# An antibody Fv against an Oceanobacillus FeS cluster biogenesis protein

The target is an FeS cluster biogenesis domain-containing protein from Oceanobacillus, possibly a single domain of a longer chain. Every structure and binding effect described here comes from computation, not from measurement.

Target sequence: MKLEFTNEAKELLQKQYEQGDNLYLFYDTEGVCGVNGVPTVRWVTSLPDNAEAIDTNTFPTYVNREQKVFFYNELKLDVRGSLFRLYSNEGILNPSITINKNE

Starting Fv: VH: EVQLVQSGAEVKKPGASVKVSCKASGYTYFNPIIYWVRQAPGQGLEWIGEIHPLILLANFNEKFKSRATLTVDTSTSTAYLELSSLRSEDTAVYYCARDQFITYWGQGTLVTVSS VL: DIQMTQSPSSLSASVGDRVTITCKASQNVDSLLAWFQQKPGKAPKGLIYSRSKLQSGVPSRFSGSGSGTDFTLTISSLQPEDFATYYCQQDYSITLTFGQGTKVEIK

Modelled complex:
């Protein structure tokens, strides 16, 4: 499983990055009715118990191991307007991600 | 099943404004983007802009940026396009569409701008 | 802006023919390319998303292929209900753009 950051995504995230920060991929079920929640990316300073490291080109990044099957093998995170977009060759997982340091 | 129902046809004079509505019904609890597209008679599709309803952020085609306003009323599940300073070239069918794959389209709203 | 150029602008074909429509982007759009069908007087209908994925309910005679800047929509065996105008669209850049359309007429 690999996550590639585009240059613009790296630049925006680098402005937020502090030593000890990790990116964490998961399906967020908060405030969502229906299926397995919304795939998203957040900064975390403490890794969840089920965090599994993934291959990336920039920031230390982890995925929820139990949800890994719902992510594609090759993911990209880019920027469209003022939002981050998570997508793969199989489709767009989330076109409207805000990434903030204040969890 | 998601359905998008748009407001009825409108006739406007040059210089006026128009506000087109797009009401979603059915299962729509996660649909982060609402797109607006128009089609002049005998012409192709032209993207006007989009709105991300959860964060109320809009992105526009530069051609329309100074004249277009996109809004959402979440209590009624209704999106609005307002286009001001209308010209005869704005005569078109206006569509709303939803989903990141632009899967669901409204029936279209004909806006005619004539003197 | 990323310009999308379709070829041909129009074509005539018989029922049962294989039809191929091409779409060229002025810049790389990765896999973020979709195809739409529009019949006269109707809203567009999604056919293909993410370059090659069929929308739900779309017949398997439709397929998409390509990469980067060069994309193809194929109808393997043209049916009477397939006469329409077809559009490609990219969602890679902040400004979405459509191809100019390809009109398919059935003889």
């Amino acid at each position: 499983m690999k996550l590639e950051f585009t240059n613009e995504a790296k630049e925006l995230l680098q402005k937020q990055y502090e030593q000890g920060d990790n990116l964490y991929l998961f399906y967020d079920t908060e405030g969502v009715c229906g299926v397995n929640g919304v795939p998203t990316v957040r900064w975390v300073t403490s890794l969840p118990d089920n965090a599994e490291a993934i291959d990336t080109n920039t920031f230390p990044t982890y995925v929820n191991r139990e949800q890994k099957v719902f992510f594609y093998n090759e993911l990209k995170l880019d920027v469209r307007g003022s939002l981050f977009r998570l997508y793969s060759n199989e489709g767009i997982l989330n076109p409207s991600i805000t990434i903030n340091k204040n969890e | 099943e998601v359905q998008l129902v748009q407001s009825g046809a409108e006739v406007k004079k040059p210089g006026a404004s128009v506000k087109v509505s797009c009401k979603a019904s059915g299962y729509t609890y996660f649909n982060p983007i609402i797109y607006w597209v128009r089609q002049a008679p005998g012409q192709g599709l032209e993207w006007i802009g989009e709105i991300h309803p959860l964060i109320l952020l809009a992105n526009f085609n530069e051609k329309f940026k100074s004249r277009a306003t996109l809004t959402v009323d979440t209590s009624t599940s209704t999106a609005y396009l307002e286009l001001s300073s209308l010209r005869s070239e704005d005569t078109a069918v206006y569509y709303c569409a939803r989903d990141q794959f632009i899967t669901y389209w409204g029936q279209g709203t004909l806006v005619t701008v004539s003197s | 802006d990323i310009q999308m150029t379709q070829s041909p602008s129009s074509l005539s074909a018989s029922v049962g023919d294989r039809v191929t429509i091409t779409c060229k982007a002025s810049q790389n759009v990765d896999s973020l390319l979709a195809w739409f069908q529009q019949k006269p007087g109707k809203a567009p209908k999604g056919l293909i998303y993410s370059r090659s994925k069929l929308q739900s309910g779309v017949p398997s005679r439709f397929s998409g292929s390509g990469s980067g800047t060069d994309f193809t929509l194929t109808i393997s065996s043209l049916q009477p209900e397939d006469f329409a105008t077809y559009y490609c669209q990219q969602d890679y850049s902040i400004t979405l753009t459509f191809g100019q359309g390809t009109k398919v007429e059935i003889k």

The site lies mainly on the target's strands and loops from Lys76 to Thr98. It mixes charged residues (Lys76, Arg80, Arg85, Glu90) with hydrophobic and aromatic ones (Leu83, Tyr87, Ile92, Pro95), and Val38 contributes from earlier in the chain.

Binder residues carry H: for the heavy chain or L: for the light chain, and target residues have no prefix. Numbering is sequential along each chain. Each round tests a replacement against the reference, the best design so far, which is initially the starting Fv.

## L:Ser93→Tyr

L:Ser93, in CDR-L3, hydrogen bonds to Arg80 through its backbone. Would you keep a tyrosine here or drop it?

Drop it; predicted binding suffers greatly. The variant cannot be placed on the target with confidence. Tyrosine has the same backbone groups, so the trouble may be a bulky ring disturbing the loop that presents them.

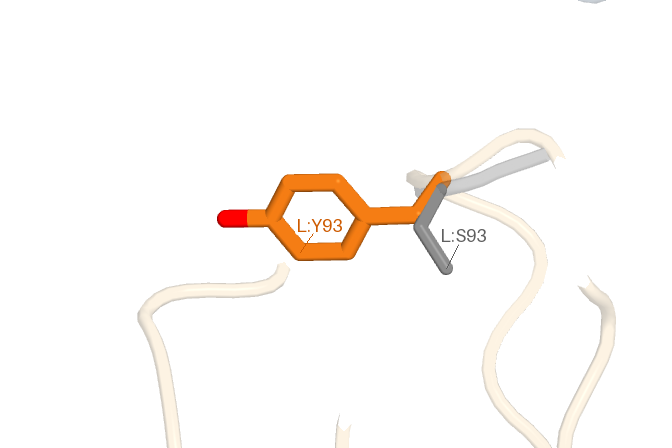
L:Ser93→Tyr, with no target residue near enough to draw; close-ups show the old side chain in gray, the new one in orange and target residues in blue. The close-ups each come from a single predicted structure, whose polar contacts are dashed; a bond that most other predictions lack is treated as absent in the text.

## L:Asp30→Tyr

In CDR-L1, L:Asp30 forms a salt bridge with Lys76 and both hydrogen bonds to and rests against Tyr87. Does the tyrosine variant lose affinity?

Yes, a great deal of predicted affinity is lost, and no reliable pose emerges. Tyrosine lacks the charge that pairs with Lys76 and is probably too large to reproduce the bond to Tyr87.

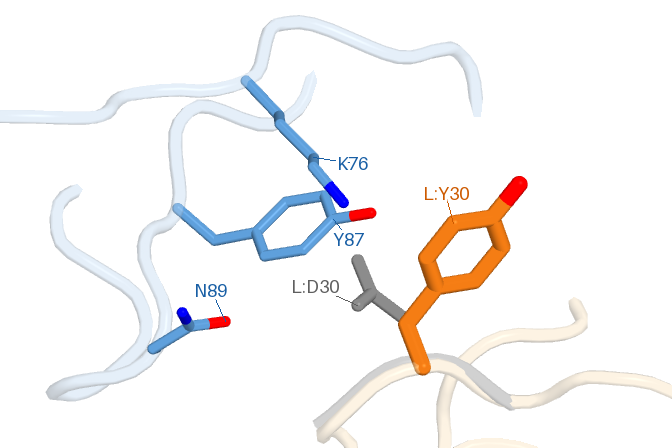
L:Asp30→Tyr overlaid on the reference pose, with Lys76, Tyr87 and Asn89.

## H:Pro32→Tyr

H:Pro32, in CDR-H1, has no consistent contact with the target. Briefly, what does tyrosine do to binding?

It impairs predicted binding severely and leaves the docking uncertain. Contacts do not explain this. Proline restricts the backbone, so it may hold the loop in shape for H:Phe30 and H:Ile33, which touch Val38 and Pro95 respectively.

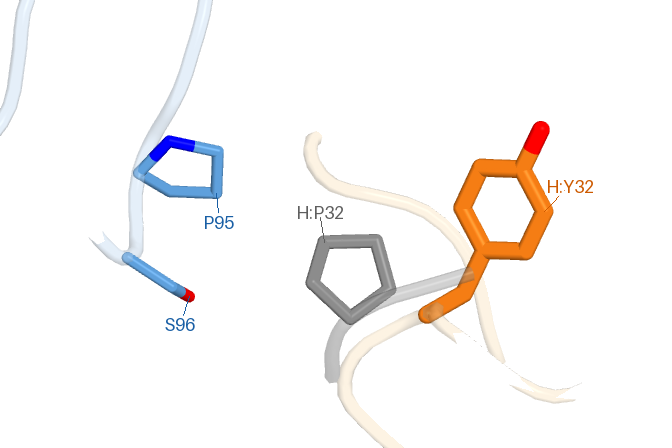
H:Pro32→Tyr overlaid on the reference pose, with Pro95 and Ser96.

## H:Tyr29→Lys

H:Tyr29, also in CDR-H1, lies against Val32 and Cys33. Is binding preserved with lysine?

No, it is predicted to be reduced, with no well-defined complex. A flexible, charged chain is probably a poor substitute for a flat ring beside these nonpolar residues.

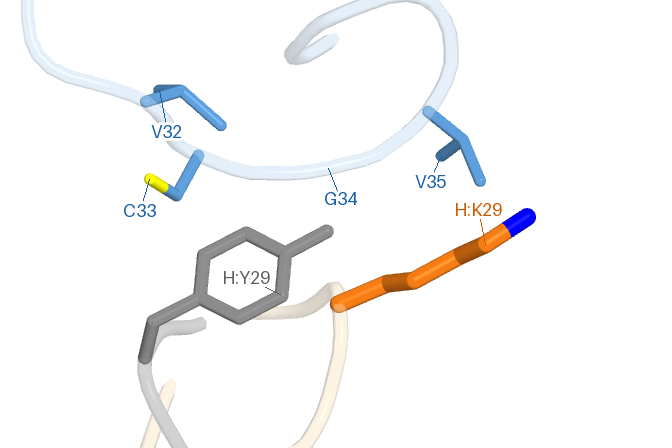
H:Tyr29→Lys overlaid on the reference pose, with Val32, Cys33, Gly34 and Val35.

## H:Glu50→Asp

H:Glu50, in CDR-H2, makes a salt bridge with Arg80. Would aspartate bind any differently from the reference?

Yes, far more weakly in the prediction, which settles on no trustworthy pose. Aspartate keeps the charge but is one methylene shorter, suggesting that reaching Arg80 matters as much as being acidic.

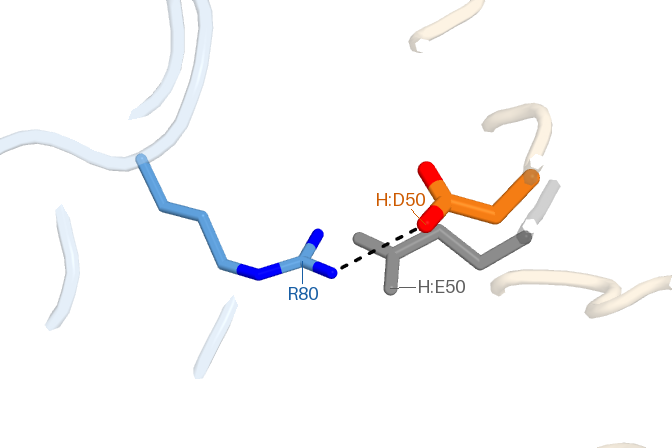
H:Glu50→Asp, shown with Arg80.

## L:Tyr92→Asp

The backbone of L:Tyr92, in CDR-L3, hydrogen bonds to Arg85. With aspartate here, would you call the result a stronger or weaker binder?

Weaker, as modelled, and its position on the target is unclear. An acid near an arginine looks attractive, but L:Asp91 already pairs with Arg85. Another negative charge may be repelled by that neighbor or by the target's Asp78, or the ring may help support the loop.

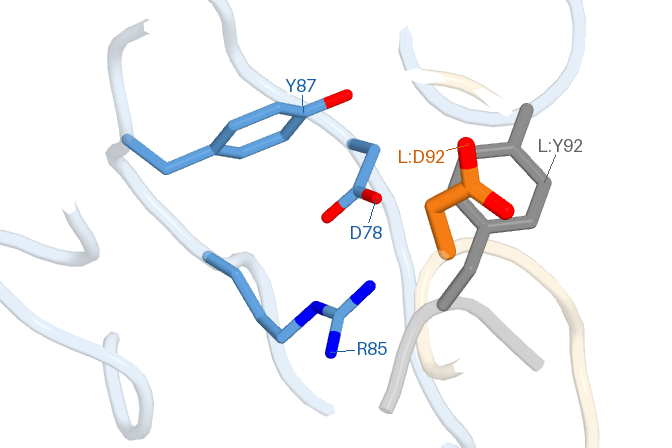
L:Tyr92→Asp, shown with Asp78, Arg85 and Tyr87.

## H:Tyr29→Arg

The reference still has H:Tyr29 against Val32 and Cys33. Would you keep or drop an arginine there?

Drop it; computed binding suffers, and the model offers no dependable arrangement. Arginine's flat guanidinium group can sometimes stand in for a ring, but here it fares much like lysine. Both results suggest that this spot prefers an uncharged aromatic to a long, positive side chain.

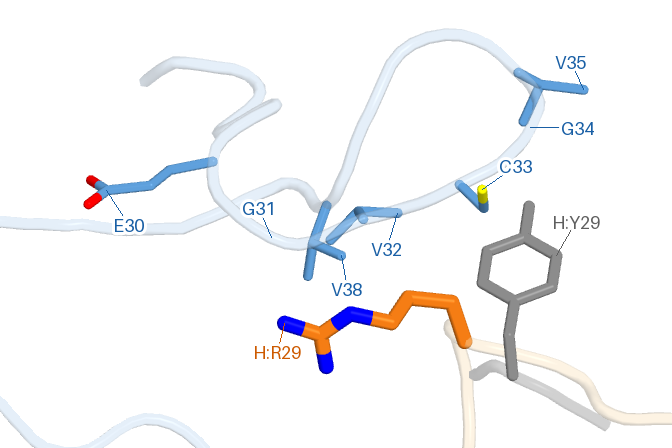
H:Tyr29→Arg overlaid on the reference pose, with the target's Glu30 to Val35 and Val38.

## L:Leu32→Gly

L:Leu32, in CDR-L1, nestles against Tyr87 and Ile92. Does the glycine variant lose affinity?

Yes, predicted affinity falls sharply, and the binding mode is unresolved. Removing the side chain probably leaves a gap over a hydrophobic patch, and glycine may also loosen the loop.

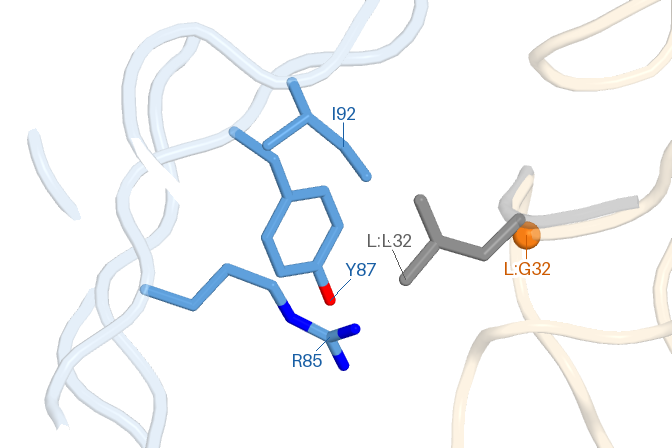
L:Leu32→Gly overlaid on the reference pose, with Arg85, Tyr87 and Ile92.

## H:Ile33→Thr

H:Ile33, in CDR-H1, sits against the ring of Pro95. In short, how does threonine affect binding?

It is expected to impair it greatly, and no convincing pose is found. Threonine keeps the branched shape but is smaller and carries a hydroxyl, which likely makes it a poor cover for a nonpolar ring.

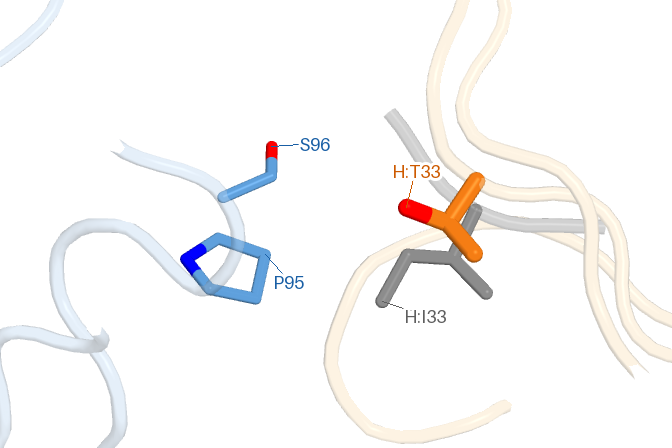
H:Ile33→Thr, shown with Pro95 and Ser96.

## H:His52→Phe

H:His52, in CDR-H2, touches Leu83 and hydrogen bonds to Ser96. Is binding preserved with phenylalanine?

No, predicted binding is much reduced, and the variant's placement is doubtful. Phenylalanine could suit Leu83, but it has no ring nitrogen to bond with Ser96. That polar link, or histidine's smaller size, appears to matter.

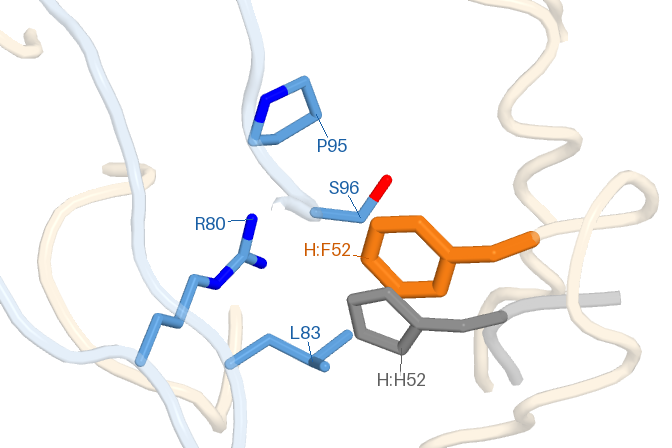
H:His52→Phe, shown with Arg80, Leu83, Pro95 and Ser96.

## H:Leu57→Ile

H:Leu57, in CDR-H2, leans on Leu83. Would isoleucine bind any differently from the reference?

Yes, more strongly by prediction, and this variant becomes the reference. H:Ile57 touches the same Leu83, so no new partner explains the gain. Branching closer to the backbone may give a snugger fit or a steadier local conformation.

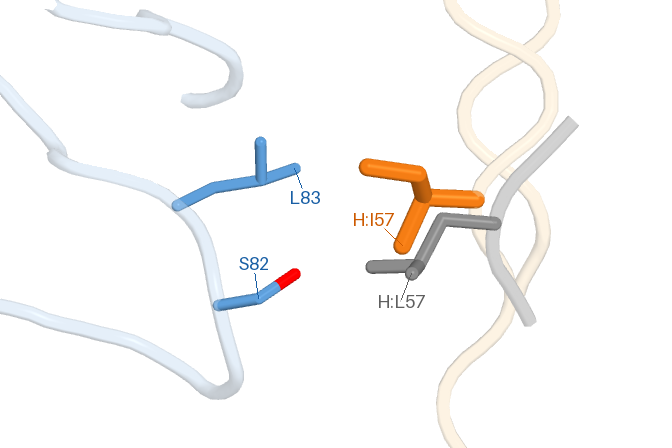
H:Leu57→Ile, shown with Ser82 and Leu83.

## L:Ile94→Ser

L:Ile94, in CDR-L3, rests on Gly81. Would serine make a stronger or weaker binder?

Stronger, as computed, so serine joins H:Ile57 in the reference. L:Ser94 hydrogen bonds to the backbone of Gly81. Glycine offers little surface for a hydrophobic side chain but leaves its backbone accessible, which probably suits a small hydroxyl better.

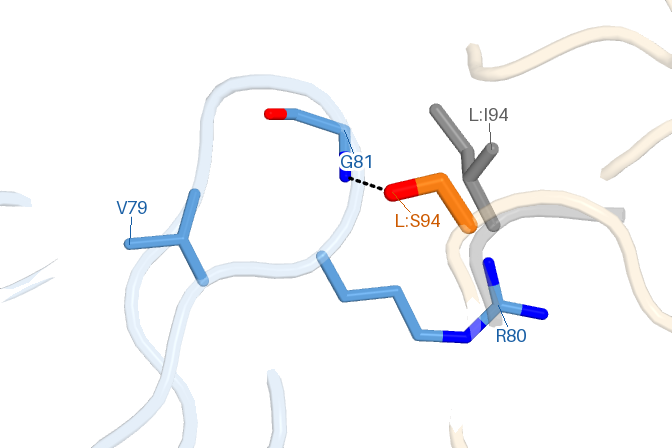
L:Ile94→Ser, shown with Val79, Arg80 and Gly81.

## L:Ser31→Tyr

In the current reference, L:Ser31 of CDR-L1 contacts Asn89. Is a tyrosine here one to keep or to drop?

Drop it; modelled binding suffers. L:Tyr31 spreads across Tyr87, Ser88 and Asn89 and hydrogen bonds to the Asn89 backbone, but neighboring L:Leu32 loses touch with Ile92. The ring seems to gain its contacts at the expense of more useful hydrophobic packing.

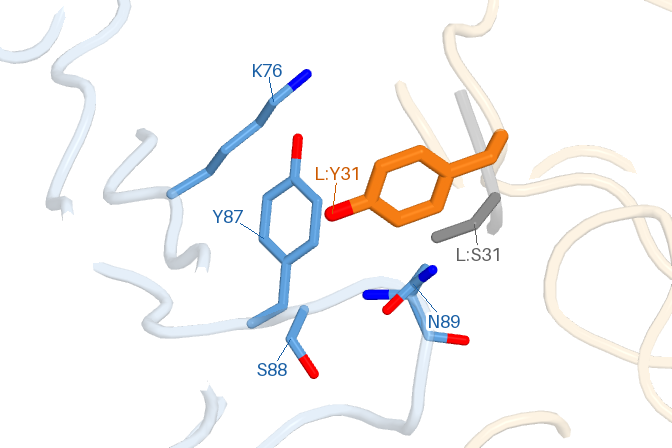
L:Ser31→Tyr, shown with Lys76, Tyr87, Ser88 and Asn89.

## H:Phe101→His

H:Phe101, in CDR-H3, lies against Gly91 in the reference. Does the histidine variant lose affinity?

No, it gains predicted affinity and is carried forward as the reference. H:His101 contacts both Gly91 and Ile92 and hydrogen bonds to the Ile92 backbone. Elsewhere, L:Ser31 gains a hydrogen bond to Asn89. Histidine likely helps by retaining a flat ring while adding a polar group for the strand's backbone.

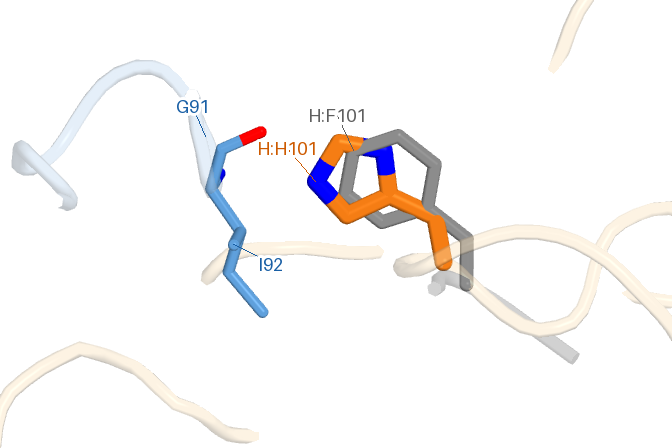
H:Phe101→His, shown with Gly91 and Ile92.

## L:Thr95→Ser

L:Thr95, in CDR-L3, only grazes Arg80. Briefly, what does serine mean for binding?

No appreciable effect is predicted, and the reference keeps threonine. Serine brushes Arg80 just as lightly, so the missing methyl group apparently contributes little.

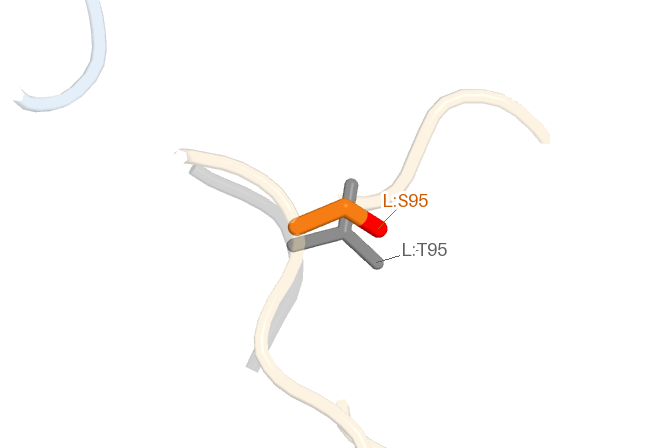
L:Thr95→Ser, with no target residue close enough to be drawn.

## L:Leu32→Phe

L:Leu32 still fits against Tyr87 and Ile92. Is binding preserved with phenylalanine?

No, it drops steeply in the prediction, and leucine stays. L:Phe32 keeps these partners and also reaches Arg85, but L:Ser31 no longer packs against Asn89 and L:Ser94 loses its bond to Gly81. The ring may push the light chain out of position. Together with the glycine result, this suggests a space sized for leucine.

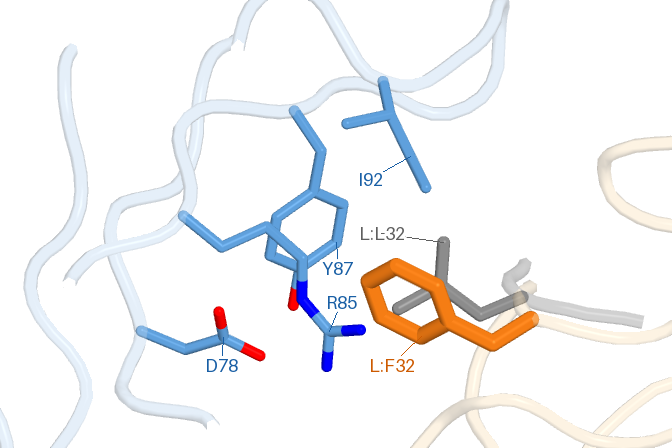
L:Leu32→Phe, shown with Asp78, Arg85, Tyr87 and Ile92.

## The resulting design

The best design overall carries H:Leu57→Ile, L:Ile94→Ser and H:Phe101→His. It is predicted to bind far better than the starting Fv, and its interface is modelled with confidence.

Final Fv: VH: EVQLVQSGAEVKKPGASVKVSCKASGYTYFNPIIYWVRQAPGQGLEWIGEIHPLILIANFNEKFKSRATLTVDTSTSTAYLELSSLRSEDTAVYYCARDQHITYWGQGTLVTVSS VL: DIQMTQSPSSLSASVGDRVTITCKASQNVDSLLAWFQQKPGKAPKGLIYSRSKLQSGVPSRFSGSGSGTDFTLTISSLQPEDFATYYCQQDYSSTLTFGQGTKVEIK

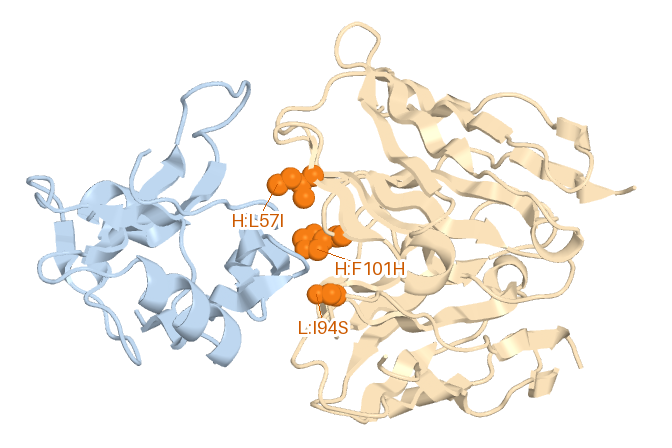
The whole final complex, with the target in pale blue, the binder in pale orange and the side chains that differ from the start as orange spheres.

## What does this target want from a binder?

The predictions favor well-placed acids opposite the target's basic residues: H:Glu50, at its full length, for Arg80, and L:Asp30 for Lys76. L:Asp91 pairs with Arg80 and Arg85, and L:Lys53 with Glu90, though neither position is varied here.

On nonpolar surfaces, they favor aliphatic side chains of matching size: L:Leu32 against Tyr87 and Ile92, H:Ile33 on Pro95, and H:Ile57 alongside H:Ile55 on Leu83. H:Phe30 covers Val38.

Where the target offers a hydroxyl or accessible backbone, they favor compact hydrogen-bonding groups: H:His52 for Ser96, L:Ser94 for Gly81 and H:His101 for Ile92, whose backbone H:Gln100 also engages. The backbone of L:Asp91 to L:Ser93 bonds to the arginines, and loop shape probably explains the preference for L:Ser93 and H:Pro32.

The predictions argue against bulky rings at L:30, L:31, L:32, L:93 and H:32, a positive charge at H:29, an extra acid at L:92, phenylalanine at H:52, and smaller side chains at L:32, H:33 and H:50. Added contacts are a poor bargain when they displace ones that already fit.